The nanobody covered a patch of strands and loops on its target, a flavin reductase-like domain protein from Lachnospiraceae. This surface mixed aromatic and aliphatic side chains with charges of both signs.

Target sequence: MHTFQPLPFDLVEFNPFTKIGKEWALVTAGNKEKANTMTVSWGGVGVLWGKNVAFIFVRDSRYTKEFIDANEFFSITFLSGQYRDALNYCGSHSGRDEDKFAAAGLNLATRHNIPYVDEGNFVLLCEKMSATRITEDSFLLPEIKEKWYKDGDMHTMYVAEIIDILAR

Starting nanobody: DVQLQESGGGLVQAGGSLRLSCAASGSISELPAMGWWRQAPGKEREFVARIILLDSAELADSVKGRFTISIDSAENTLALQMNRLKPEDTAVYYCFAKYSGAYWGQGTQVTVSS

Co-folded model of the target and the binder:
Amino acid sequence: MHTFQPLPFDLVEFNPFTKIGKEWALVTAGNKEKANTMTVSWGGVGVLWGKNVAFIFVRDSRYTKEFIDANEFFSITFLSGQYRDALNYCGSHSGRDEDKFAAAGLNLATRHNIPYVDEGNFVLLCEKMSATRITEDSFLLPEIKEKWYKDGDMHTMYVAEIIDILAR
Amino acid sequence: DVQLQESGGGLVQAGGSLRLSCAASGSISELPAMGWWRQAPGKEREFVARIILLDSAELADSVKGRFTISIDSAENTLALQMNRLKPEDTAVYYCFAKYSGAYWGQGTQVTVSS
Repeated sequence: MHTFQPLPFDLVEFNPFTKIGKEWALVTAGNKEKANTMTVSWGGVGVLWGKNVAFIFVRDSRYTKEFIDANEFFSITFLSGQYRDALNYCGSHSGRDEDKFAAAGLNLATRHNIPYVDEGNFVLLCEKMSATRITEDSFLLPEIKEKWYKDGDMHTMYVAEIIDILAR
Repeated sequence: DVQLQESGGGLVQAGGSLRLSCAASGSISELPAMGWWRQAPGKEREFVARIILLDSAELADSVKGRFTISIDSAENTLALQMNRLKPEDTAVYYCFAKYSGAYWGQGTQVTVSS
């Protein structure tokens, strides 16, 4: 089978420490007319507010944040190891200056006008529920602020319901 | 840029049924979510029902078992079937859709007489 199909939650096998932390993922937001993507290596999945959720962290400076903030939905796409160069590219380049999909050799796809990356094999379709900007007074371990936020470019944590899972 | 128009409201006796429709300016198959909220006089707008990705429905506890939400792809409309109506269901019913933002119709009045 070479097309995406919905996957029931009770059939999902997902280890976020490897899928996100080591394999990374692409967060994509926008619509079929205009979308942007970025590589993430931080985040997770869980249960919150009675829903199956994903959470992601996006810096103030990232172009994709503009798309995430302007839209009700985003996707998280996981790819096989053959796409590692594309993940490195999307993590180090801004779509502000170029068509990042074309530059990375990736194709935009949509499901119900929610954009995702066609080259993936496992996709979370997400509806935003909350956005919480990390602030300087949040750090109970001060070395975190020094290491990751010395320049003041903070992250926003988005919590989103996983409304569908696509697999192939 | 999605325009929504409700129809089908009216006066009905308690225990009766009514079917609301919501027409959308674009193809509803491209909208991730559509649904209904309602507002009774002097009260805040409250959730009634929504349909996600054309096949997953959520309903408020107060209407479960009485209301059904559905998509009519041929008519390009969202429908709310309301059965066993109670005076407490009296409200203006608003269609909504989500995609790049949230969009609302102008509302249709439902009045349930005792």

All structures and binding outcomes here were computed, and none was measured. Residues are numbered sequentially along each chain, and mutations always refer to the nanobody. Each mutant was built on the working design, the best so far, and compared with it.

## Mutant 1: position 100

Ser100→Asp replaced a CDR3 serine that hydrogen-bonded to target Asn31 and Asn71. When it was introduced into the starting design, predicted binding weakened. No reliable complex emerged, and the mutation was dropped. A carboxylate cannot donate hydrogen bonds as a hydroxyl can, which may have mattered in this setting.

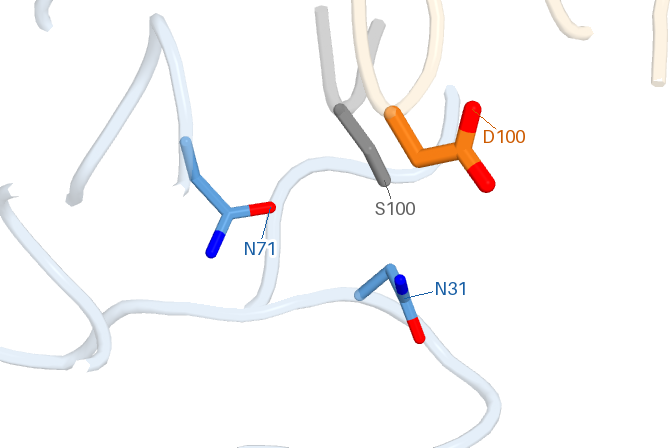
Ser100→Asp beside target Asn31 and Asn71, with the old side chain gray, the new one orange and target residues blue. In every panel, a dashed line is a polar contact in that particular model; some don't hold up in repeat predictions, and the text doesn't count them.

## Mutant 2: all three loops

Glu30→Ala + Leu53→Phe + Tyr99→Phe + Ser100→Asn altered CDR1's salt bridge to target Lys32, CDR2's packing against target His112, Ile163 and Asp164, and CDR3's contacts with target asparagines. For modelled binding, the set was very harmful and was discarded. The nanobody could not be placed with confidence. Alanine cannot form a salt bridge, but any of these mutations could have contributed.

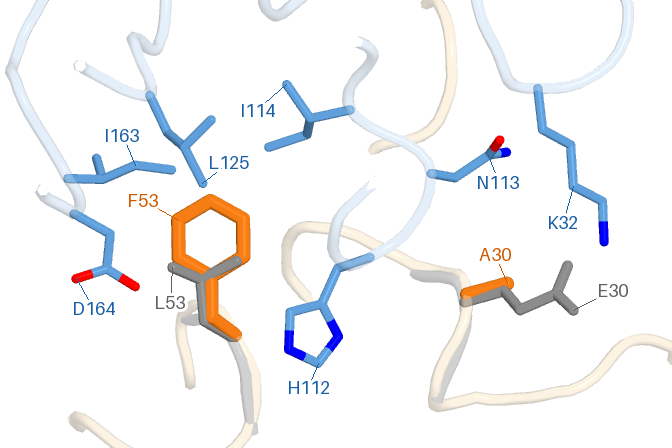
Leu53→Phe and Glu30→Ala, overlaid on the earlier pose, near target Lys32, His112 and Ile163.

## Mutant 3: position 30

Glu30→Asp shortened the acid paired with target Lys32. The predicted consequence was stronger binding, and this became the working design. Asp30 kept the salt bridge, packed against target Asn113 and hydrogen-bonded to it through backbone. Tyr99 traded its packing on that asparagine for a backbone-to-backbone hydrogen bond with target Glu72. The shorter acid probably let the loops settle more snugly while preserving the charge pair.

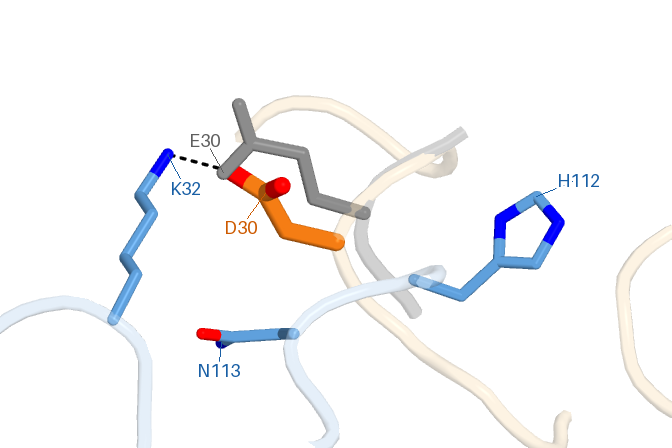
Glu30→Asp with target Lys32, His112 and Asn113.

## Mutant 4: positions 32, 33 and 50

In Pro32→Lys + Ala33→Gly + Arg50→Ile, the proline had rested on target Phe73, His112 and Ile114, the alanine had grazed Phe73, and the arginine had paired with target Glu127 and Glu161. Computed affinity came out far behind the working design, which stayed. No convincing pose was found. Putting charge on a hydrophobic patch and removing the glutamates' partner were both plausible costs.

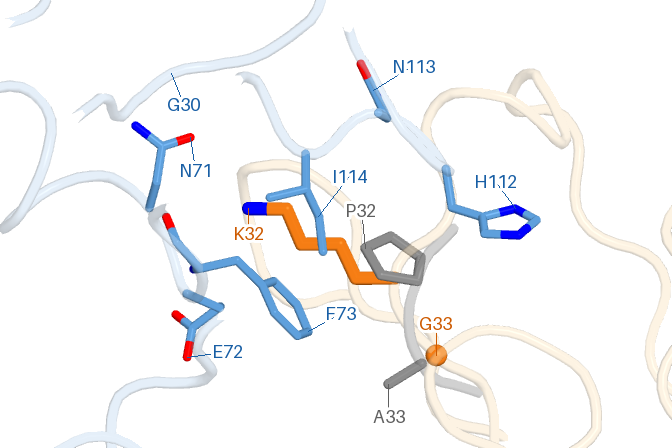
Pro32→Lys and Ala33→Gly, overlaid on the earlier pose, near target Phe73, His112 and Ile114.

## Mutant 5: positions 31, 54 and 100

Leu31→Tyr + Leu54→Tyr + Ser100→Gly changed a leucine that brushed target His112, another that packed against it, and the hydrogen-bonding serine. The predicted verdict was strongly unfavorable, and the set was rejected. Placement was uncertain; the rings may have crowded the histidine, or the lost hydroxyl may have counted.

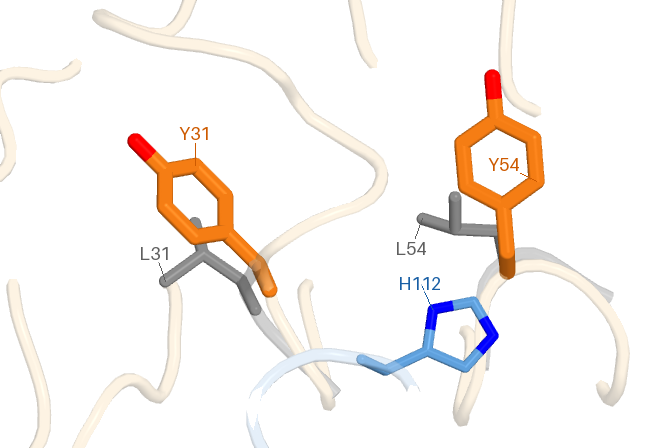
Leu54→Tyr and Leu31→Tyr around target His112.

## Mutant 6: positions 58, 98 and 99

Glu58→Phe + Lys98→Arg + Tyr99→Arg replaced the salt-bridge partners of target Lys51 and Glu127, along with the residue whose backbone bonded to target Glu72. With these in place, modelled binding weakened sharply, so none was kept. There was no dependable structure. Phenylalanine gave up a charge pair, and arginine may not have fitted where Lys98 lay against target Glu72 and Phe73.

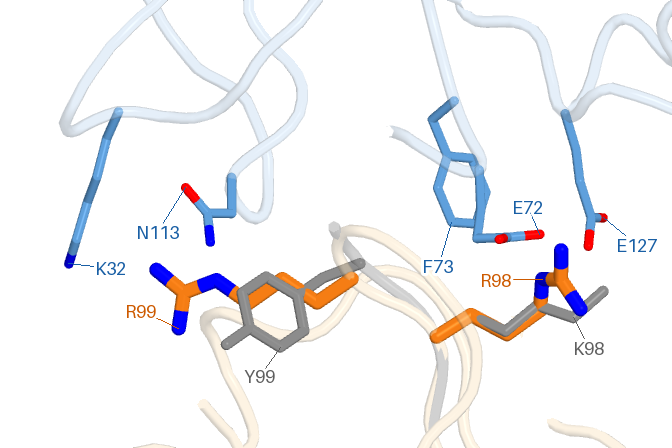
Lys98→Arg and Tyr99→Arg, overlaid on the earlier pose, near target Glu72, Phe73 and Glu127.

## Mutant 7: position 99

Tyr99→Lys tested that backbone partner of target Glu72 alone. It proved very harmful to predicted binding and was set aside. The complex became uncertain. Lysine offers the same backbone groups, so the contacts did not explain the loss.

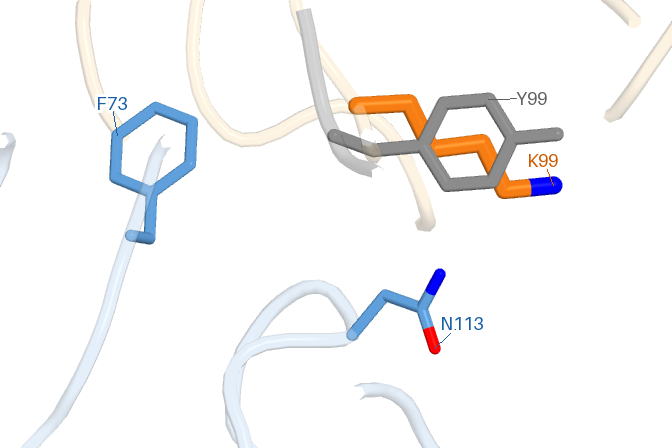
Tyr99→Lys near target Phe73 and Asn113.

## Mutant 8: positions 30, 54 and 101

Asp30→Tyr + Leu54→Val + Gly101→Glu changed residues that engaged target Lys32 and Asn113, leaned on target His112, and skimmed target Ala70 and Glu72, respectively. The computed consequence was much weaker binding, with no trustworthy pose, and the working design stood. Losing the salt bridge and placing an acid near target Glu72 were both possible causes.

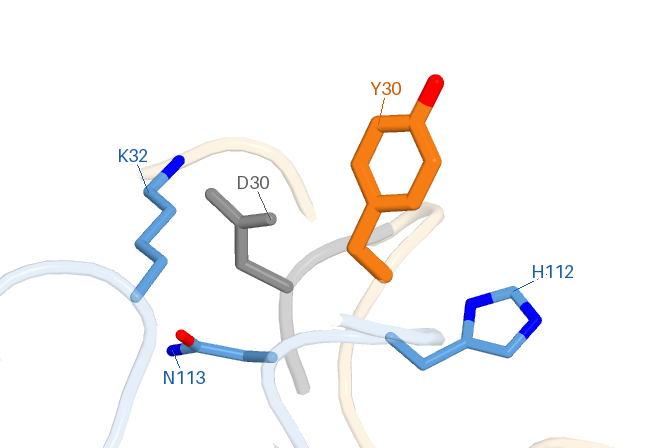
Asp30→Tyr, overlaid on the earlier pose, with target Lys32, His112 and Asn113.

## Mutant 9: positions 99 to 101

Tyr99→Lys + Ser100→Asp + Gly101→Ser rewrote the CDR3 stretch that bonded to target Glu72, Asn31 and Asn71. Its predicted affinity fell far behind, and it was not retained. No pose was well supported. The first two mutations had each been unfavorable alone, and combining them with the third brought no rescue.

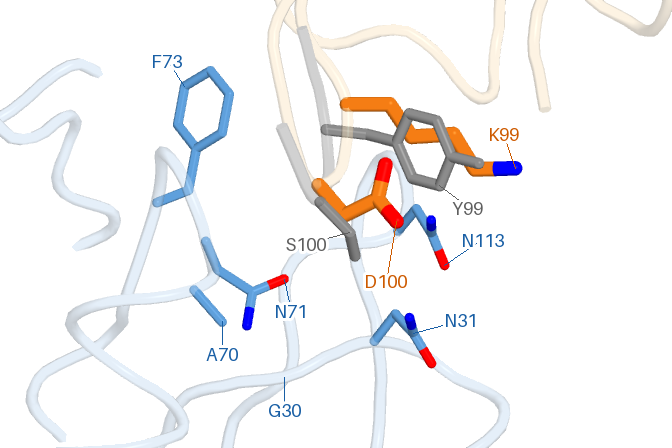
Ser100→Asp and Tyr99→Lys near target Asn31, Asn71 and Phe73.

## Mutant 10: positions 29, 56, 99 and 102

In Ser29→Asp + Ser56→Arg + Tyr99→Lys + Ala102→Leu, Ser29 had made a backbone hydrogen bond with target His112 and Ser56 had lacked a steady partner. Tyr99 had bonded to target Glu72, which Ala102 only brushed. The modelled verdict was neutral, leaving the working design unchanged.

Asp29 kept its bond, Arg56 formed a salt bridge with target Glu161, Lys99 lost the backbone bond, and Leu102 remained peripheral. The new charge pair may have offset the cost of Lys99.

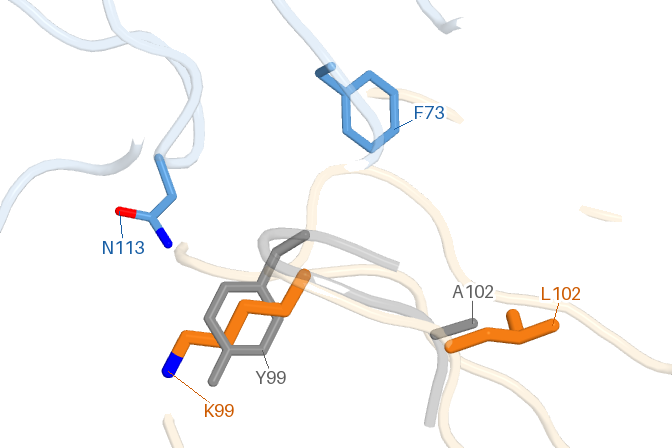
Tyr99→Lys and Ala102→Leu with target Phe73 and Asn113.

## Mutant 11: CDR2 and CDR3

Ile52→Val + Leu54→Asp + Tyr99→Asp + Gly101→Gln altered packing on target Ile163 and His112, plus residues beside target Glu72. Once these were introduced, predicted binding dropped steeply, and they were abandoned. With no reliable pose, reduced packing and acid repulsion near target Glu72 remained only suspects.

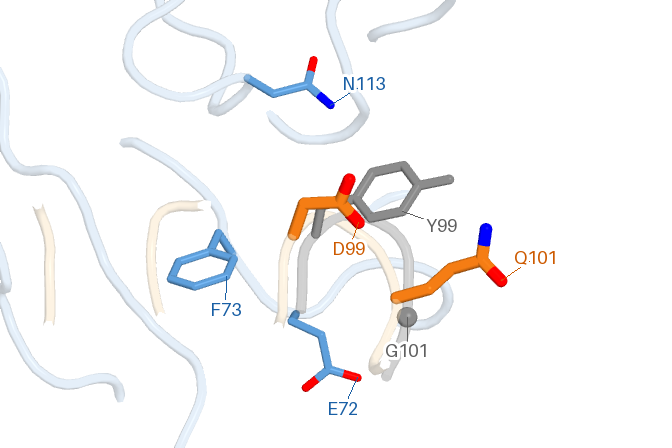
Tyr99→Asp and Gly101→Gln near target Glu72, Phe73 and Asn113.

## Mutant 12: position 100

Ser100→Asp again replaced the partner of target Asn31 and Asn71, now with Asp30 present. For computed binding it was very harmful, and it was left out. Asp100 made only glancing contact with target Ala70 and Asn71. The backbone bonds from Asp30 to target Asn113 and Tyr99 to target Glu72 vanished, and Tyr99 returned to Asn113. In this design, the serine's bonds seemingly helped position its neighbors.

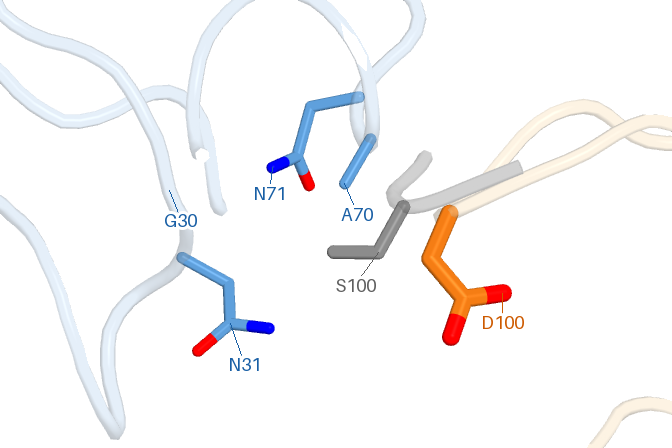
Ser100→Asp with target Asn31, Ala70 and Asn71.

## Mutant 13: positions 32, 53 and 101

Pro32→Val + Leu53→Phe + Gly101→Gln changed the proline on target Phe73 and Ile114, the leucine between target His112 and Ile163, and the glycine near target Glu72. The predicted result was far weaker binding, without a credible complex, so the set was dropped. Both packing residues stayed hydrophobic, hinting that shape mattered, though the glutamine could also have been responsible.

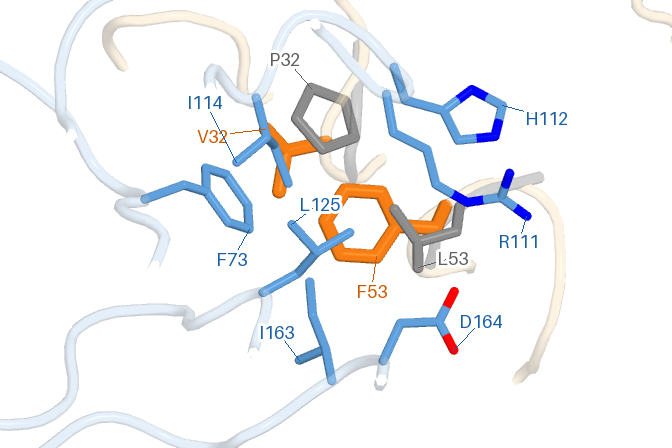
Leu53→Phe and Pro32→Val, overlaid on the earlier pose, near target Phe73, His112, Ile114 and Ile163.

## Mutant 14: CDR1 and CDR3

Asp30→Glu + Tyr99→Phe + Ser100→Lys + Gly101→Asn lengthened the acid facing target Lys32 and recast the loop along target Asn71 and Glu72. Modelled affinity trailed the working design by a wide margin, and nothing was adopted. The pose was unresolved. Restoring glutamate reversed an earlier gain, and the CDR3 changes probably added to the cost.

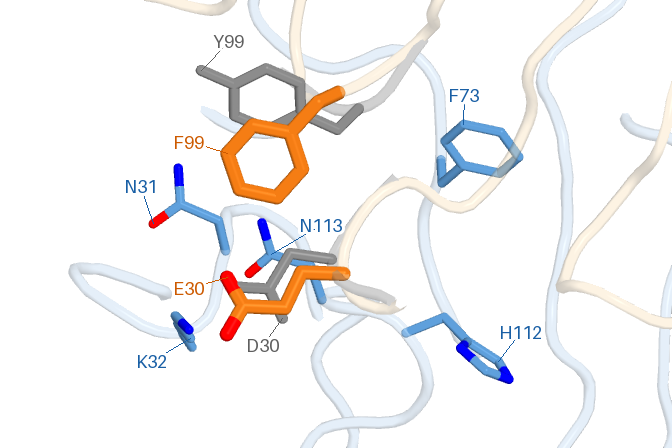
Asp30→Glu and Tyr99→Phe, overlaid on the earlier pose, near target Lys32, Phe73 and Asn113.

## Mutant 15: position 54

Leu54→Gln put a polar side chain where leucine had packed on target His112. The predicted verdict was even, so leucine stayed. Gln54 also lay against the histidine, and Leu53 gained a backbone hydrogen bond with it. This contact apparently did not require a purely hydrophobic side chain.

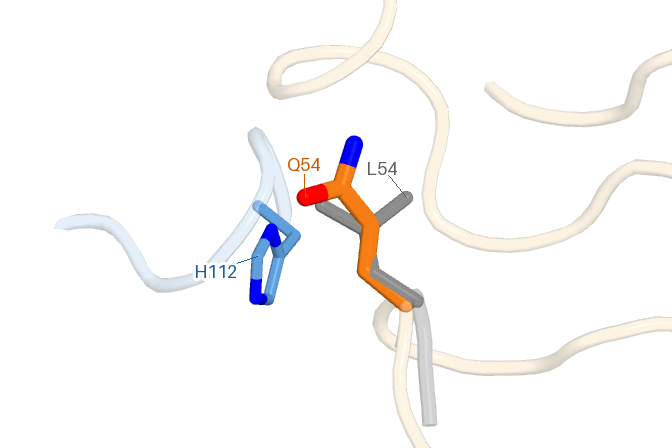
Leu54→Gln against target His112.

## Mutant 16: CDR1 and CDR2

Asp30→Ile + Leu31→Lys + Ile52→Leu + Leu54→Phe replaced the partner of target Lys32 and residues touching target His112 and Ile163. When they were introduced, computed binding weakened greatly, and all were discarded. No confident placement emerged. Removing an acid and adding a base near the target's lysine may have been costly, as may the altered packing.

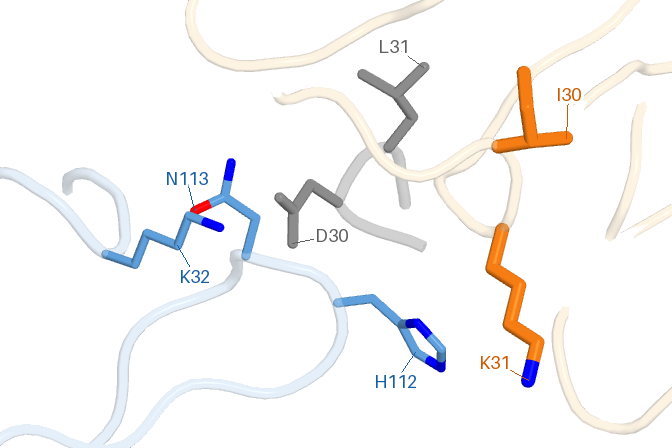
Asp30→Ile and Leu31→Lys, overlaid on the earlier pose, near target Lys32, His112 and Asn113.

## Mutant 17: positions 29, 33, 55 and 56

Ser29→Asp + Ala33→Ile + Asp55→Arg + Ser56→Arg changed the backbone partner of target His112, an alanine barely reaching target Phe73, and CDR2 residues with no lasting contacts. For predicted binding the combination was beneficial, and it became the working design.

Asp29 preserved its bond and Ile33 packed on target Phe73. Arg55 grazed target Pro6, while Arg56 hydrogen-bonded to the backbone of target Ile163. Added packing and positive charge beside an acidic region plausibly outweighed Arg50's new closeness to target Lys51, although no mutation could be credited individually.

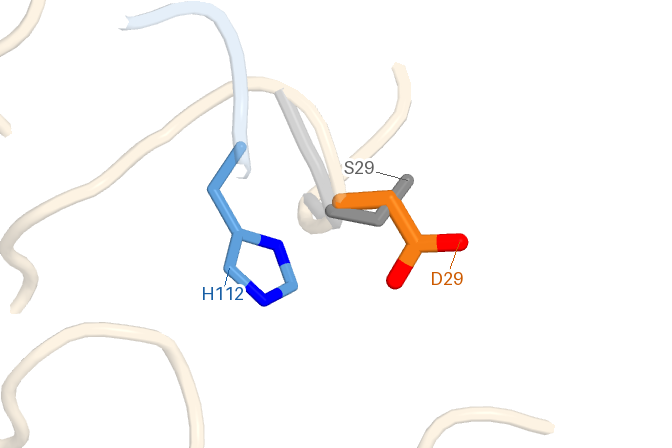
Ser29→Asp beside target His112.

## Mutant 18: positions 99, 100 and 102

Tyr99→Lys + Ser100→Asp + Ala102→Met changed CDR3 residues that by now only brushed the target around Asn71 and Glu72. The modelled consequence was stronger binding, and all were carried forward.

Lys99 regained the backbone-to-backbone bond with target Glu72, Asp100 touched only lightly, and Met102 had no stable contact. Asp30 lost its backbone bond to target Asn113. With Ser100's hydrogen bonds already gone, replacing it may have cost less than before, but the contacts did not fully explain the gain.

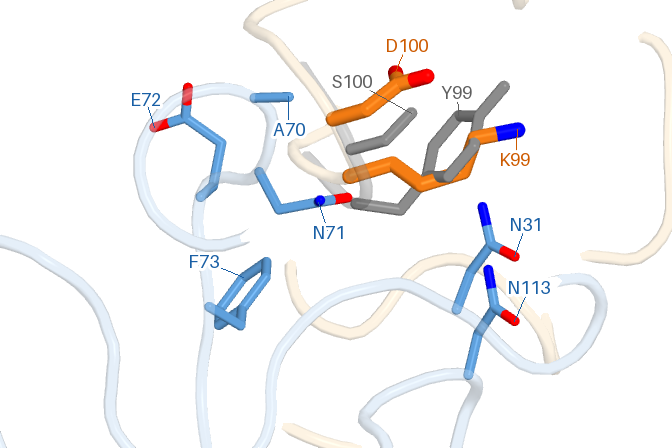
Tyr99→Lys and Ser100→Asp near target Asn71, Glu72 and Phe73.

## What the target wants

Mutant 18 was the best design overall, with a confidently modelled interface and predicted binding far better than at the start.

Final nanobody: DVQLQESGGGLVQAGGSLRLSCAASGSIDDLPIMGWWRQAPGKEREFVARIILLRRAELADSVKGRFTISIDSAENTLALQMNRLKPEDTAVYYCFAKKDGMYWGQGTQVTVSS

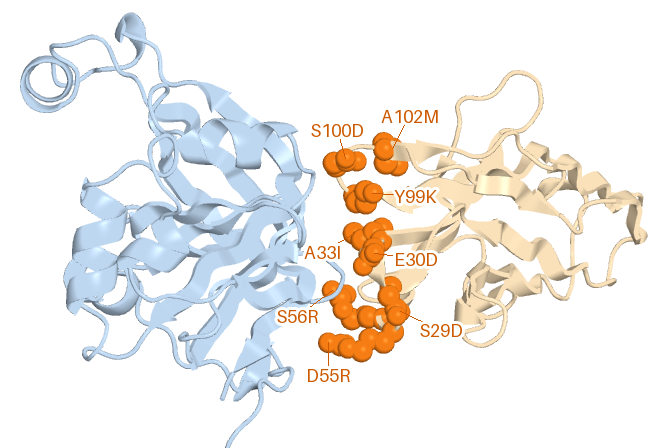
The final complex, with the target pale blue, the nanobody pale orange and side chains that differ from the start as orange spheres.

The predictions favored a short acid at nanobody position 30, facing target Lys32 and Asn113; this was the only gain isolated to one mutation. They also favored compact nonpolar packing, with Pro32 and Ile33 on target Phe73, and Ile52 and Leu53 on target Ile163. Position 54 accepted leucine or glutamine against target His112.

The best model matched target acids with bases: Arg50 with Glu127 and Glu161, Lys98 with Glu127, and Arg55, now packed on target Pro6, with Asp164. The nanobody's Glu58 paired with target Lys51. Hydrogen bonds involving backbone tied positions 29, 56 and 99 to target His112, Ile163 and Glu72, respectively.

The predictions argued against removing established salt bridges, placing aromatics at positions 53 or 54, and replacing Pro32 or Gly101, although that evidence came entirely from combined mutations. CDR3 preferences depended on context: Lys99 and Asp100 each lowered predicted binding alone, and were favored only together with Met102, after CDR1 and CDR2 had been remodelled.